Q: The target is a phosphopantetheine-binding protein from Eubacteriales Family XIII. Incertae Sedis.

Target sequence: MDKYEQIARTVLEDACETDEIFEDYDMDLLDTGYLDSFALLEIIVSVEEAMGIKVKPTDINKEDIRTVNNFIRFLKKEGGGIADKLYL

Starting nanobody, numbered sequentially: QVQLVESGGGLVQPGGSLRLSCAASGFTLHDRRMYWVRQAPGKGPEWLSHMRSKGDKTKYTDSVKGRFTISRDNAKNTLYLQMNSLKPDDTAVYYCVARHVGPGGAPYWGQGTQVTVSS

Folding the sequences together gives this model.
């Protein structure tokens, strides 16, 4: 499993409080109610902690967290060079 | 009937402390993801903190981290927010919000309690 997928799974499982969301990486987490719009701010905090980066509120939106696949794509975009030290 | 009732707000001087309570009825807190949210005059709602339904993890927005502590007492079915080192910018109505875990989870909001930080 690639390192961005590992980080995405950890962050989203914590926010949704379930691993059911990984049965379909394209499931709409907002429309289903697993996440809400307040989740964006808590997820920013989790991403900054996991990746050791700063994420501006303007760099992330609801579409980035709408599915597991979108969130993996977002992490890859933001996450240049540092993920190797977060291999736990 | 599901209800959340916040209390413990009031007038406090800068640097002071308050403890907010959120009493739940009609459901049990250990089955819900719980939030504290505030709304200052003329502003939109601001998420401050949450606690996972299991009670095992909490998170805070940067502006309150280190000053505010979310906790709960399952026996009293009550959520708390301990607020220390209060600042004028903390002046707002504070809401407790409960959300069902899983699909279809719409949030329930309490009625709010006013916190005013002024000398």
């Amino acid at each position: 499993m690639d390192k961005y997928e590992q980080i995405a799974r950890t962050v989203l499982e914590d926010a949704c409080e379930t691993d059911e969301i990984f049965e379909d990486y394209d499931m709409d987490l907002l429309d289903t109610g697993y996440l809400d719009s307040f989740a964006l701010l808590e997820i920013i905090v989790s991403v900054e902690e996991a990746m050791g980066i700063k994420v501006k509120p303007t760099d992330i939106n609801k579409e980035d967290i709408r599915t597991v696949n979108n969130f993996i794509r977002f992490l890859k975009k933001e996450g240049g060079g540092i993920a190797d030290k977060l291999y736990l | 009937q599901v209800q959340l009732v916040e209390s413990g707000g009031g007038l406090v001087q800068p640097g002071g402390s308050l403890r907010l309570s959120c009493a739940a009825s009609g459901f049990t807190l250990h089955d819900r993801r719980m939030y504290w949210v505030r709304q200052a005059p003329g502003k939109g709602p601001e998420w401050l903190s949450h606690m996972r339904s299991k009670g095992d993890k909490t998170k805070y927005t940067d502006s309150v981290k280190g000053r505010f502590t979310i906790s709960r007492d399952n026996a009293k079915n009550t959520l708390y927010l301990q607020m220390n080192s209060l600042k004028p910018d903390d002046t707002a109505v504070y809401y407790c919000v409960a959300r069902h875990v899983g699909p279809g989870g719409a949030p329930y909001w309490g009625q709010g309690t006013q916190v005013t930080v002024s000398s």

A: All structures and binding effects discussed here are computed predictions, and none has been measured.

Q: The first round makes G105S in the nanobody's CDR3. What happens?

A: The predicted effect is neutral. Glycine only grazes target T32 and G33, while serine hydrogen-bonds to the G33 backbone. That bond brings no clear benefit, so the starting design remains the current lead.

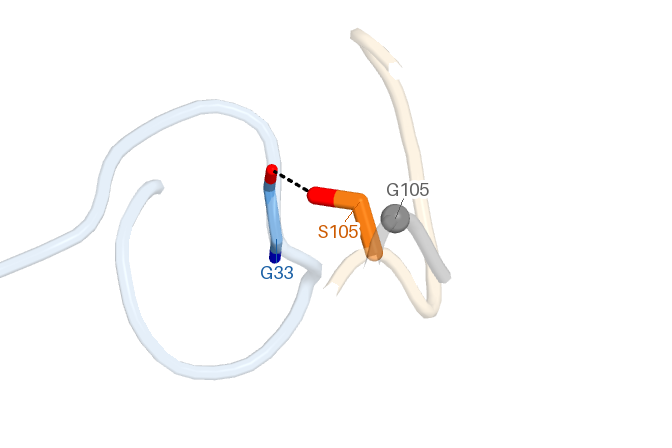
G105S near target G33, with the old side chain gray, the new one orange and target residues blue. In every panel, a dashed line is a polar contact in that particular model; the discussion ignores those that don't recur across predictions.

Q: What about R99N+G105N, both in CDR3?

A: The pair is computed to be unfavorable, and no reliable binding pose emerges. R99 forms a salt bridge with target D36 and hydrogen-bonds to the backbone of G33 and Y34. Asparagine lacks its reach and charge, a plausible cause, though the change at 105 may contribute.

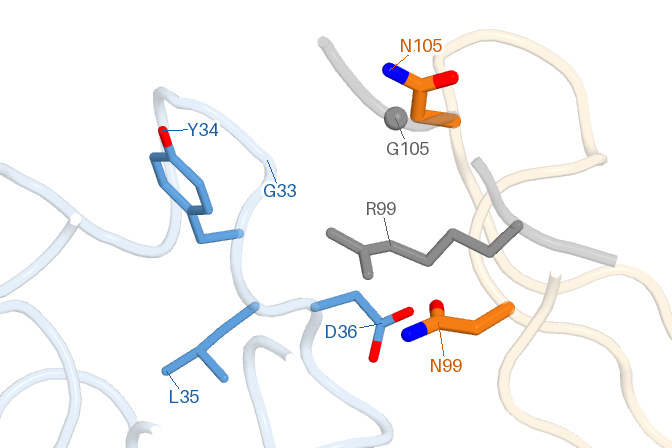
R99N+G105N beside target G33, Y34, L35 and D36.

Q: And R33K, in CDR1?

A: It is computed to make little difference and is not kept. Arginine forms salt bridges with target E17 and E42 and hydrogen-bonds to the A15 backbone. Lysine retains the E42 and A15 interactions, which seems enough in this acidic patch.

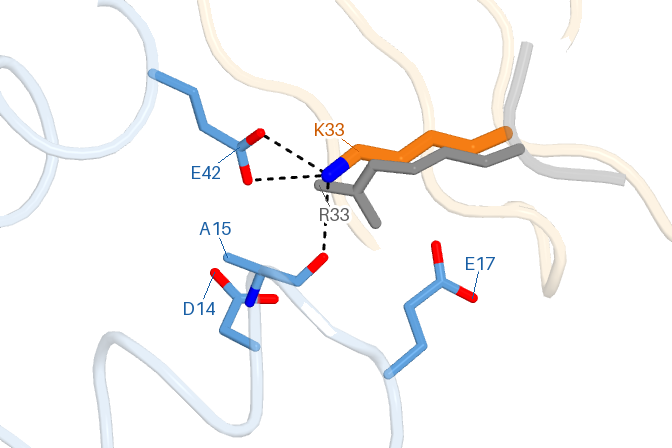
R33K among target D14, A15, E17 and E42.

Q: How does R33T compare?

A: Its predicted effect is negative, leaving the pose uncertain. Threonine is short and uncharged, so it probably cannot engage the target glutamates as arginine and lysine do.

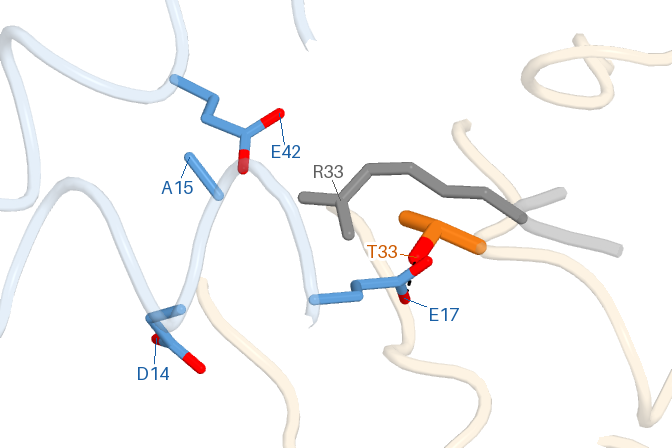
R33T with target D14, A15, E17 and E42.

Q: Suppose R33K comes with two CDR3 changes, as R33K+H100K+A106Y?

A: That is computed to be favorable and becomes the current lead. K33 again holds target E42 and the A15 backbone, while neither 100 nor 106 touches the target consistently, before or after. Since R33K alone is neutral, the gain presumably involves the other changes. Loop shape or added positive charge might matter, but the contacts do not explain it.

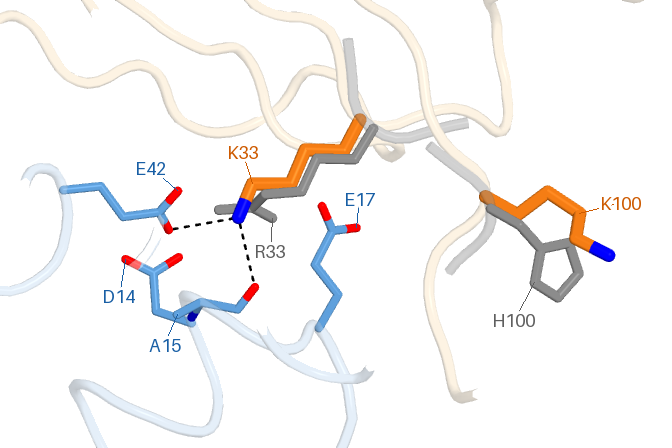
R33K+H100K, shown with target D14, A15, E17 and E42.

Q: What does P107V do, further along CDR3?

A: The predicted effect is positive, and it joins the current lead. Proline makes no lasting contact, whereas valine rests against target F38, a good hydrophobic partner for a small aliphatic side chain. Neighbors shift too: binder W47 leaves F38, binder Y35 switches its hydrogen bond from target D36 to E42, and K33 moves from the backbone of target A15 to that of D14. The gain may reflect both the new packing and this resettling.

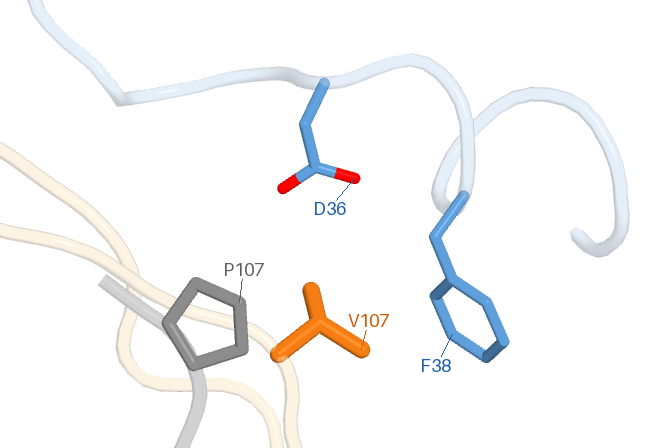
P107V beside target D36 and F38.

Q: And a larger side chain there, V107L?

A: This is computed to be unfavorable, so valine stays. Leucine still meets target F38, but binder P45 loses target L41, and the salt bridges from R52 to target E17 and R99 to target E42 disappear. The longer side chain may nudge the nanobody out of position.

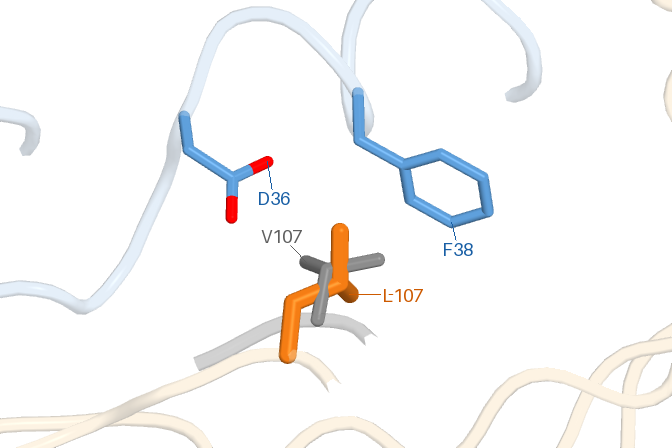
V107L beside target D36 and F38.

Q: What comes of R99Y+G102S+P103Q in CDR3?

A: A strongly negative predicted effect, with no dependable pose. In the current lead, R99 bridges to target D36 and E42, lies against F38 and bonds to the backbone of A15 and Y34. G102 makes a backbone hydrogen bond with target G33, and P103 only brushes T32 and Y34. Tyrosine cannot supply the salt bridges, and the other changes could reshape the loop, so the cause cannot be isolated.

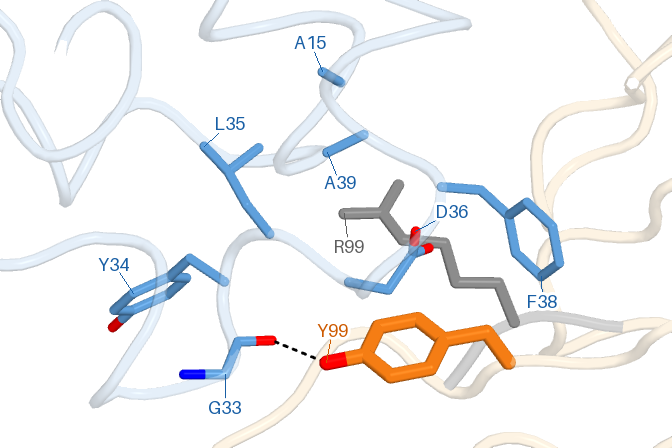
R99Y with nearby target residues, including Y34, D36 and F38.

Q: Back in CDR1, how does K33Q fare?

A: It is computed to be strongly unfavorable. Glutamine still lies against target E17 and finds a backbone hydrogen bond, to A15 instead of D14, but the salt bridge to E42 is gone. Together with the threonine result, this suggests that position 33 needs a positive charge.

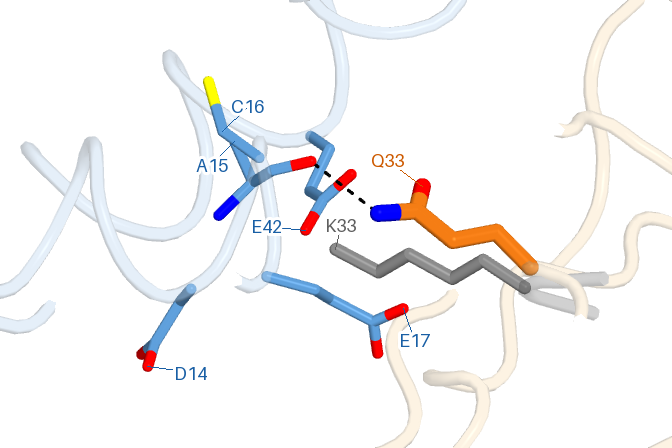
K33Q among target D14, A15, C16, E17 and E42.

Q: What about R52Q+S53G+V107N, spanning CDR2 and CDR3?

A: The predicted effect is strongly negative. R52 forms salt bridges with target E13, D14 and E17, whereas glutamine merely rests on E17. Glycine at 53 keeps the backbone hydrogen bond to E17 but loses serine's side-chain bond. Asparagine at 107 trades packing on target F38 for a hydrogen bond to D36. Any of these losses could contribute.

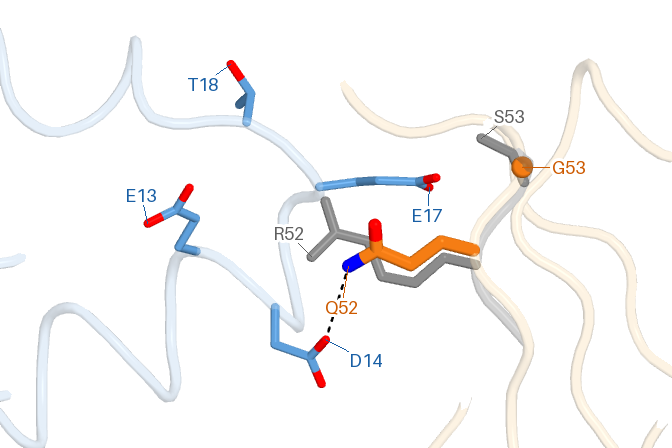
R52Q+S53G near target E13, D14, E17 and T18.

Q: And K33R+V101T+V107P, which restores two starting residues?

A: That combination is computed to be highly unfavorable. Arginine bridges to target E17 and E42, but threonine at 101 contacts E17 where valine packed on C16 and Y34, and proline at 107 gives up F38. Arginine and lysine are interchangeable in the starting design, so the lost hydrophobic contacts in CDR3 are the likelier cause.

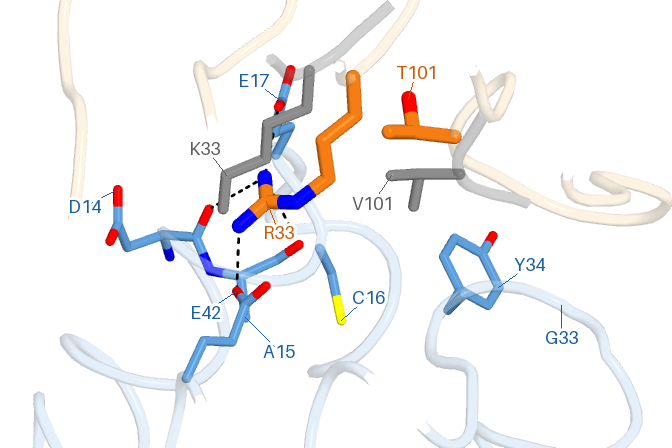
K33R+V101T with target residues including C16, E17, Y34 and E42.

Q: How does H50L+V101I do?

A: Its predicted effect is negative. In CDR2, H50 hydrogen-bonds to target D14, while leucine instead lies against E42, a poor partner for a nonpolar group. Isoleucine at 101 keeps target C16 and Y34 and adds E17. Binder R52 also loses its bridge to target E13. The lost polar contacts may outweigh the extra packing, though neither change is tested alone.

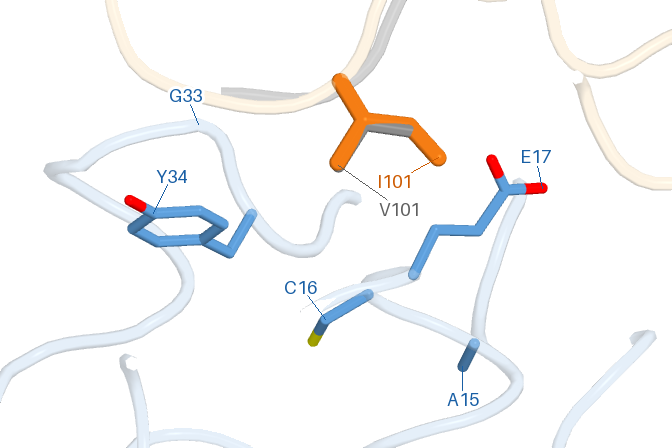
V101I near target A15, C16, E17, G33 and Y34.

Q: What happens with S53Y+V97F+R99P?

A: It is computed to be very unfavorable, and the complex has no convincing pose. S53 bonds to target E17 and V97 sits against F38, so aromatic rings may crowd both sites. Proline at 99 removes the charge that pairs with target D36 and E42 and constrains the backbone. Every round replacing R99 loses the pose, although always alongside other changes.

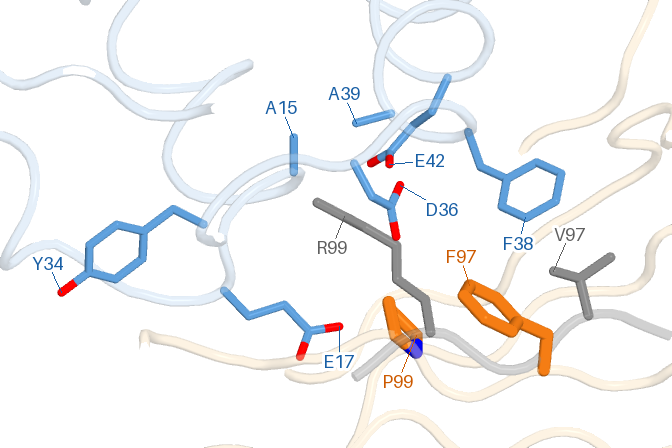
R99P+V97F near target residues including D36, F38 and E42.

Q: And R52V on its own?

A: The predicted effect is negative. Arginine's salt bridges to target E13, D14 and E17 give way to a valine that hardly reaches D14 and E17. This acidic cluster appears to want a long, positive side chain.

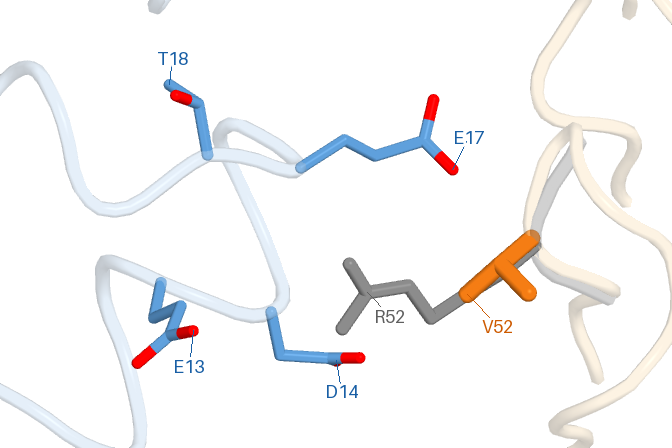
R52V facing target E13, D14, E17 and T18.

Q: What does G105S do when made on the current lead?

A: Here it is computed to be favorable and is carried forward. Glycine has no stable contact in this design, and serine settles against target G33, although binder V101 slips off target C16 and Y34. The same change is neutral in the first round, so its value seems to depend on the surrounding CDR3, which now differs.

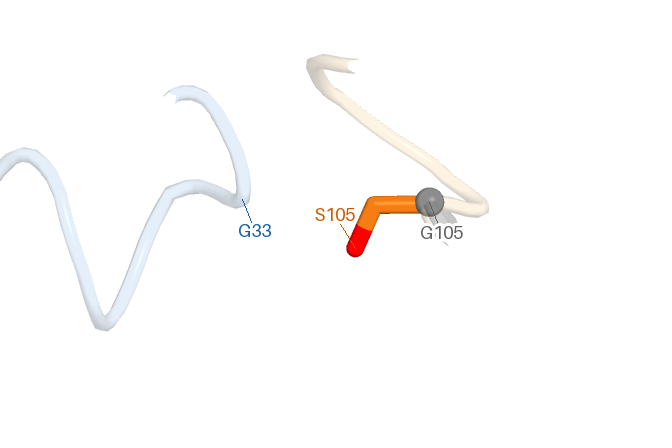
G105S beside target G33.

Q: What about adding a methyl group at two sites, S53T+G102A?

A: The pair is computed to be unfavorable. Threonine keeps serine's hydrogen bonds to target E17 and adds packing. Alanine touches target Y34 but loses glycine's backbone bond to G33, while binder S105 gains bonds to target G33 and D36. The contacts give no clear explanation, though the loop may need glycine's flexibility at 102.

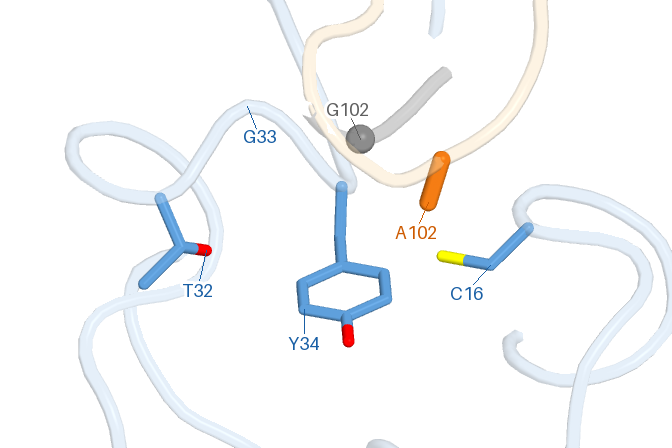
G102A near target C16, T32, G33 and Y34.

Q: And K54R+D56N, in CDR2?

A: The predicted effect is positive, making this the current lead. Neither position holds a contact with the target before or after, though binder V101 regains target Y34. D56N removes a negative charge, which could help against an acidic target, but that is an inference and the two changes are not separated.

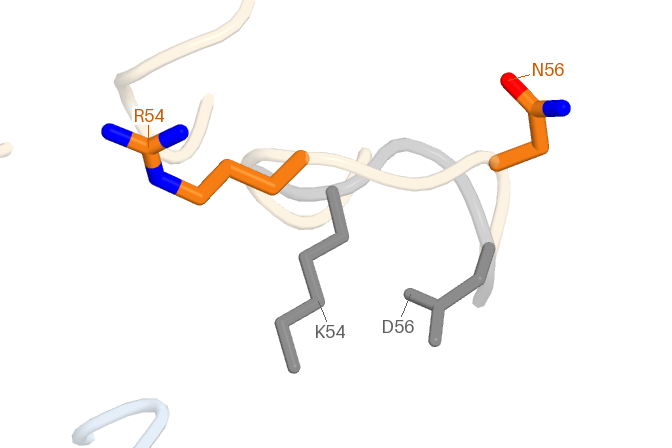
K54R+D56N, with no target residue close enough to be drawn.

Q: How does R52H fare?

A: It is computed to be strongly unfavorable. Histidine still lies against target D14 and E17 and hydrogen-bonds to D14, but the salt bridges to E13, D14 and E17 vanish. It is shorter than arginine and mostly uncharged. As with glutamine and valine, the missing charge and reach are the likely problem.

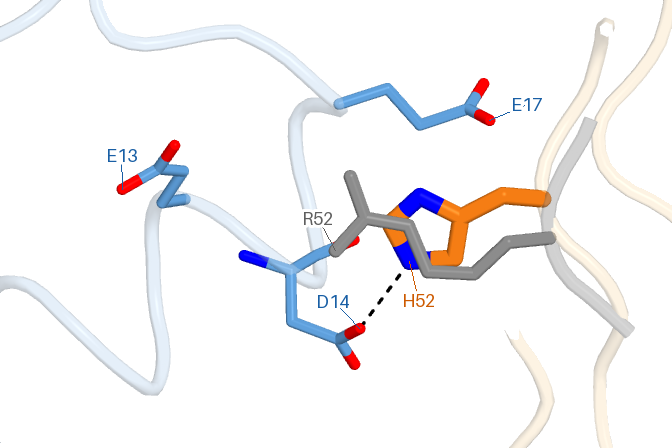
R52H facing target E13, D14 and E17.

Q: What about K59D, also in CDR2?

A: The predicted effect is strongly negative. Lysine hydrogen-bonds to target S46 and forms a salt bridge with E49. Aspartate instead puts a negative charge near target D14 and E49, probably turning attraction into repulsion. Binder R52 also loses its bridge to target E17.

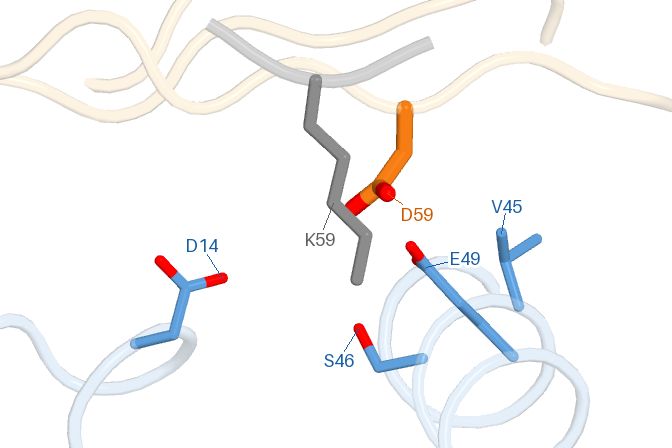
K59D near target D14, V45, S46 and E49.

Q: Which design comes out best overall?

A: The one carrying R33K+K54R+D56N+H100K+G105S+A106Y+P107V. It is predicted to be far better than the start, with a confidently modelled interface.

Final sequence: QVQLVESGGGLVQPGGSLRLSCAASGFTLHDRKMYWVRQAPGKGPEWLSHMRSRGNKTKYTDSVKGRFTISRDNAKNTLYLQMNSLKPDDTAVYYCVARKVGPGSYVYWGQGTQVTVSS

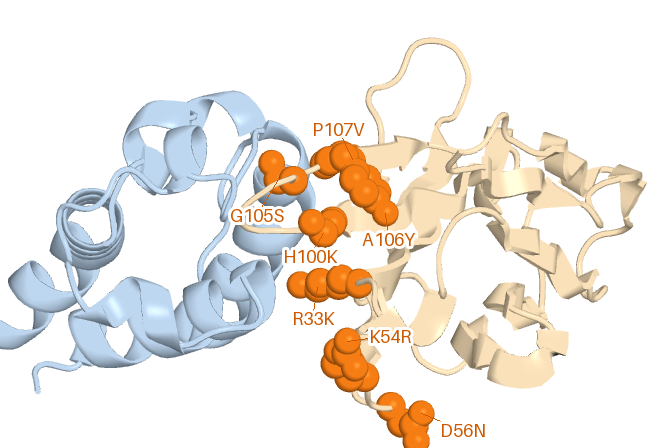
The final complex, with the target pale blue, the binder pale orange and side chains that differ from the start as orange spheres.

Q: So what does this target want from a binder?

A: The predictions favor long, positive side chains facing its acidic residues: lysine or arginine at binder 33 for target E42, arginine at 52 for E13, D14 and E17, and lysine at 59 for E49. Arginine at 99, pairing with target D36 and the nearby backbone, also looks important, though it is never changed alone. Binder H50 and S53 add hydrogen bonds to target D14 and E17.

They also favor close hydrophobic packing. Target F38 is met by binder Y35, V37, V97, V107 and W109, and target L41 by binder P45 and W47. At 107, valine does better than proline or leucine. Along the target loop at G33 and Y34, the best design has the compact binder residues V101, G102 and S105.

The changes to avoid, by these predictions, are neutral residues at 33 or 52, an acidic one at 59 and extra bulk at 107. An added hydrogen bond or packing contact does not by itself make a design better.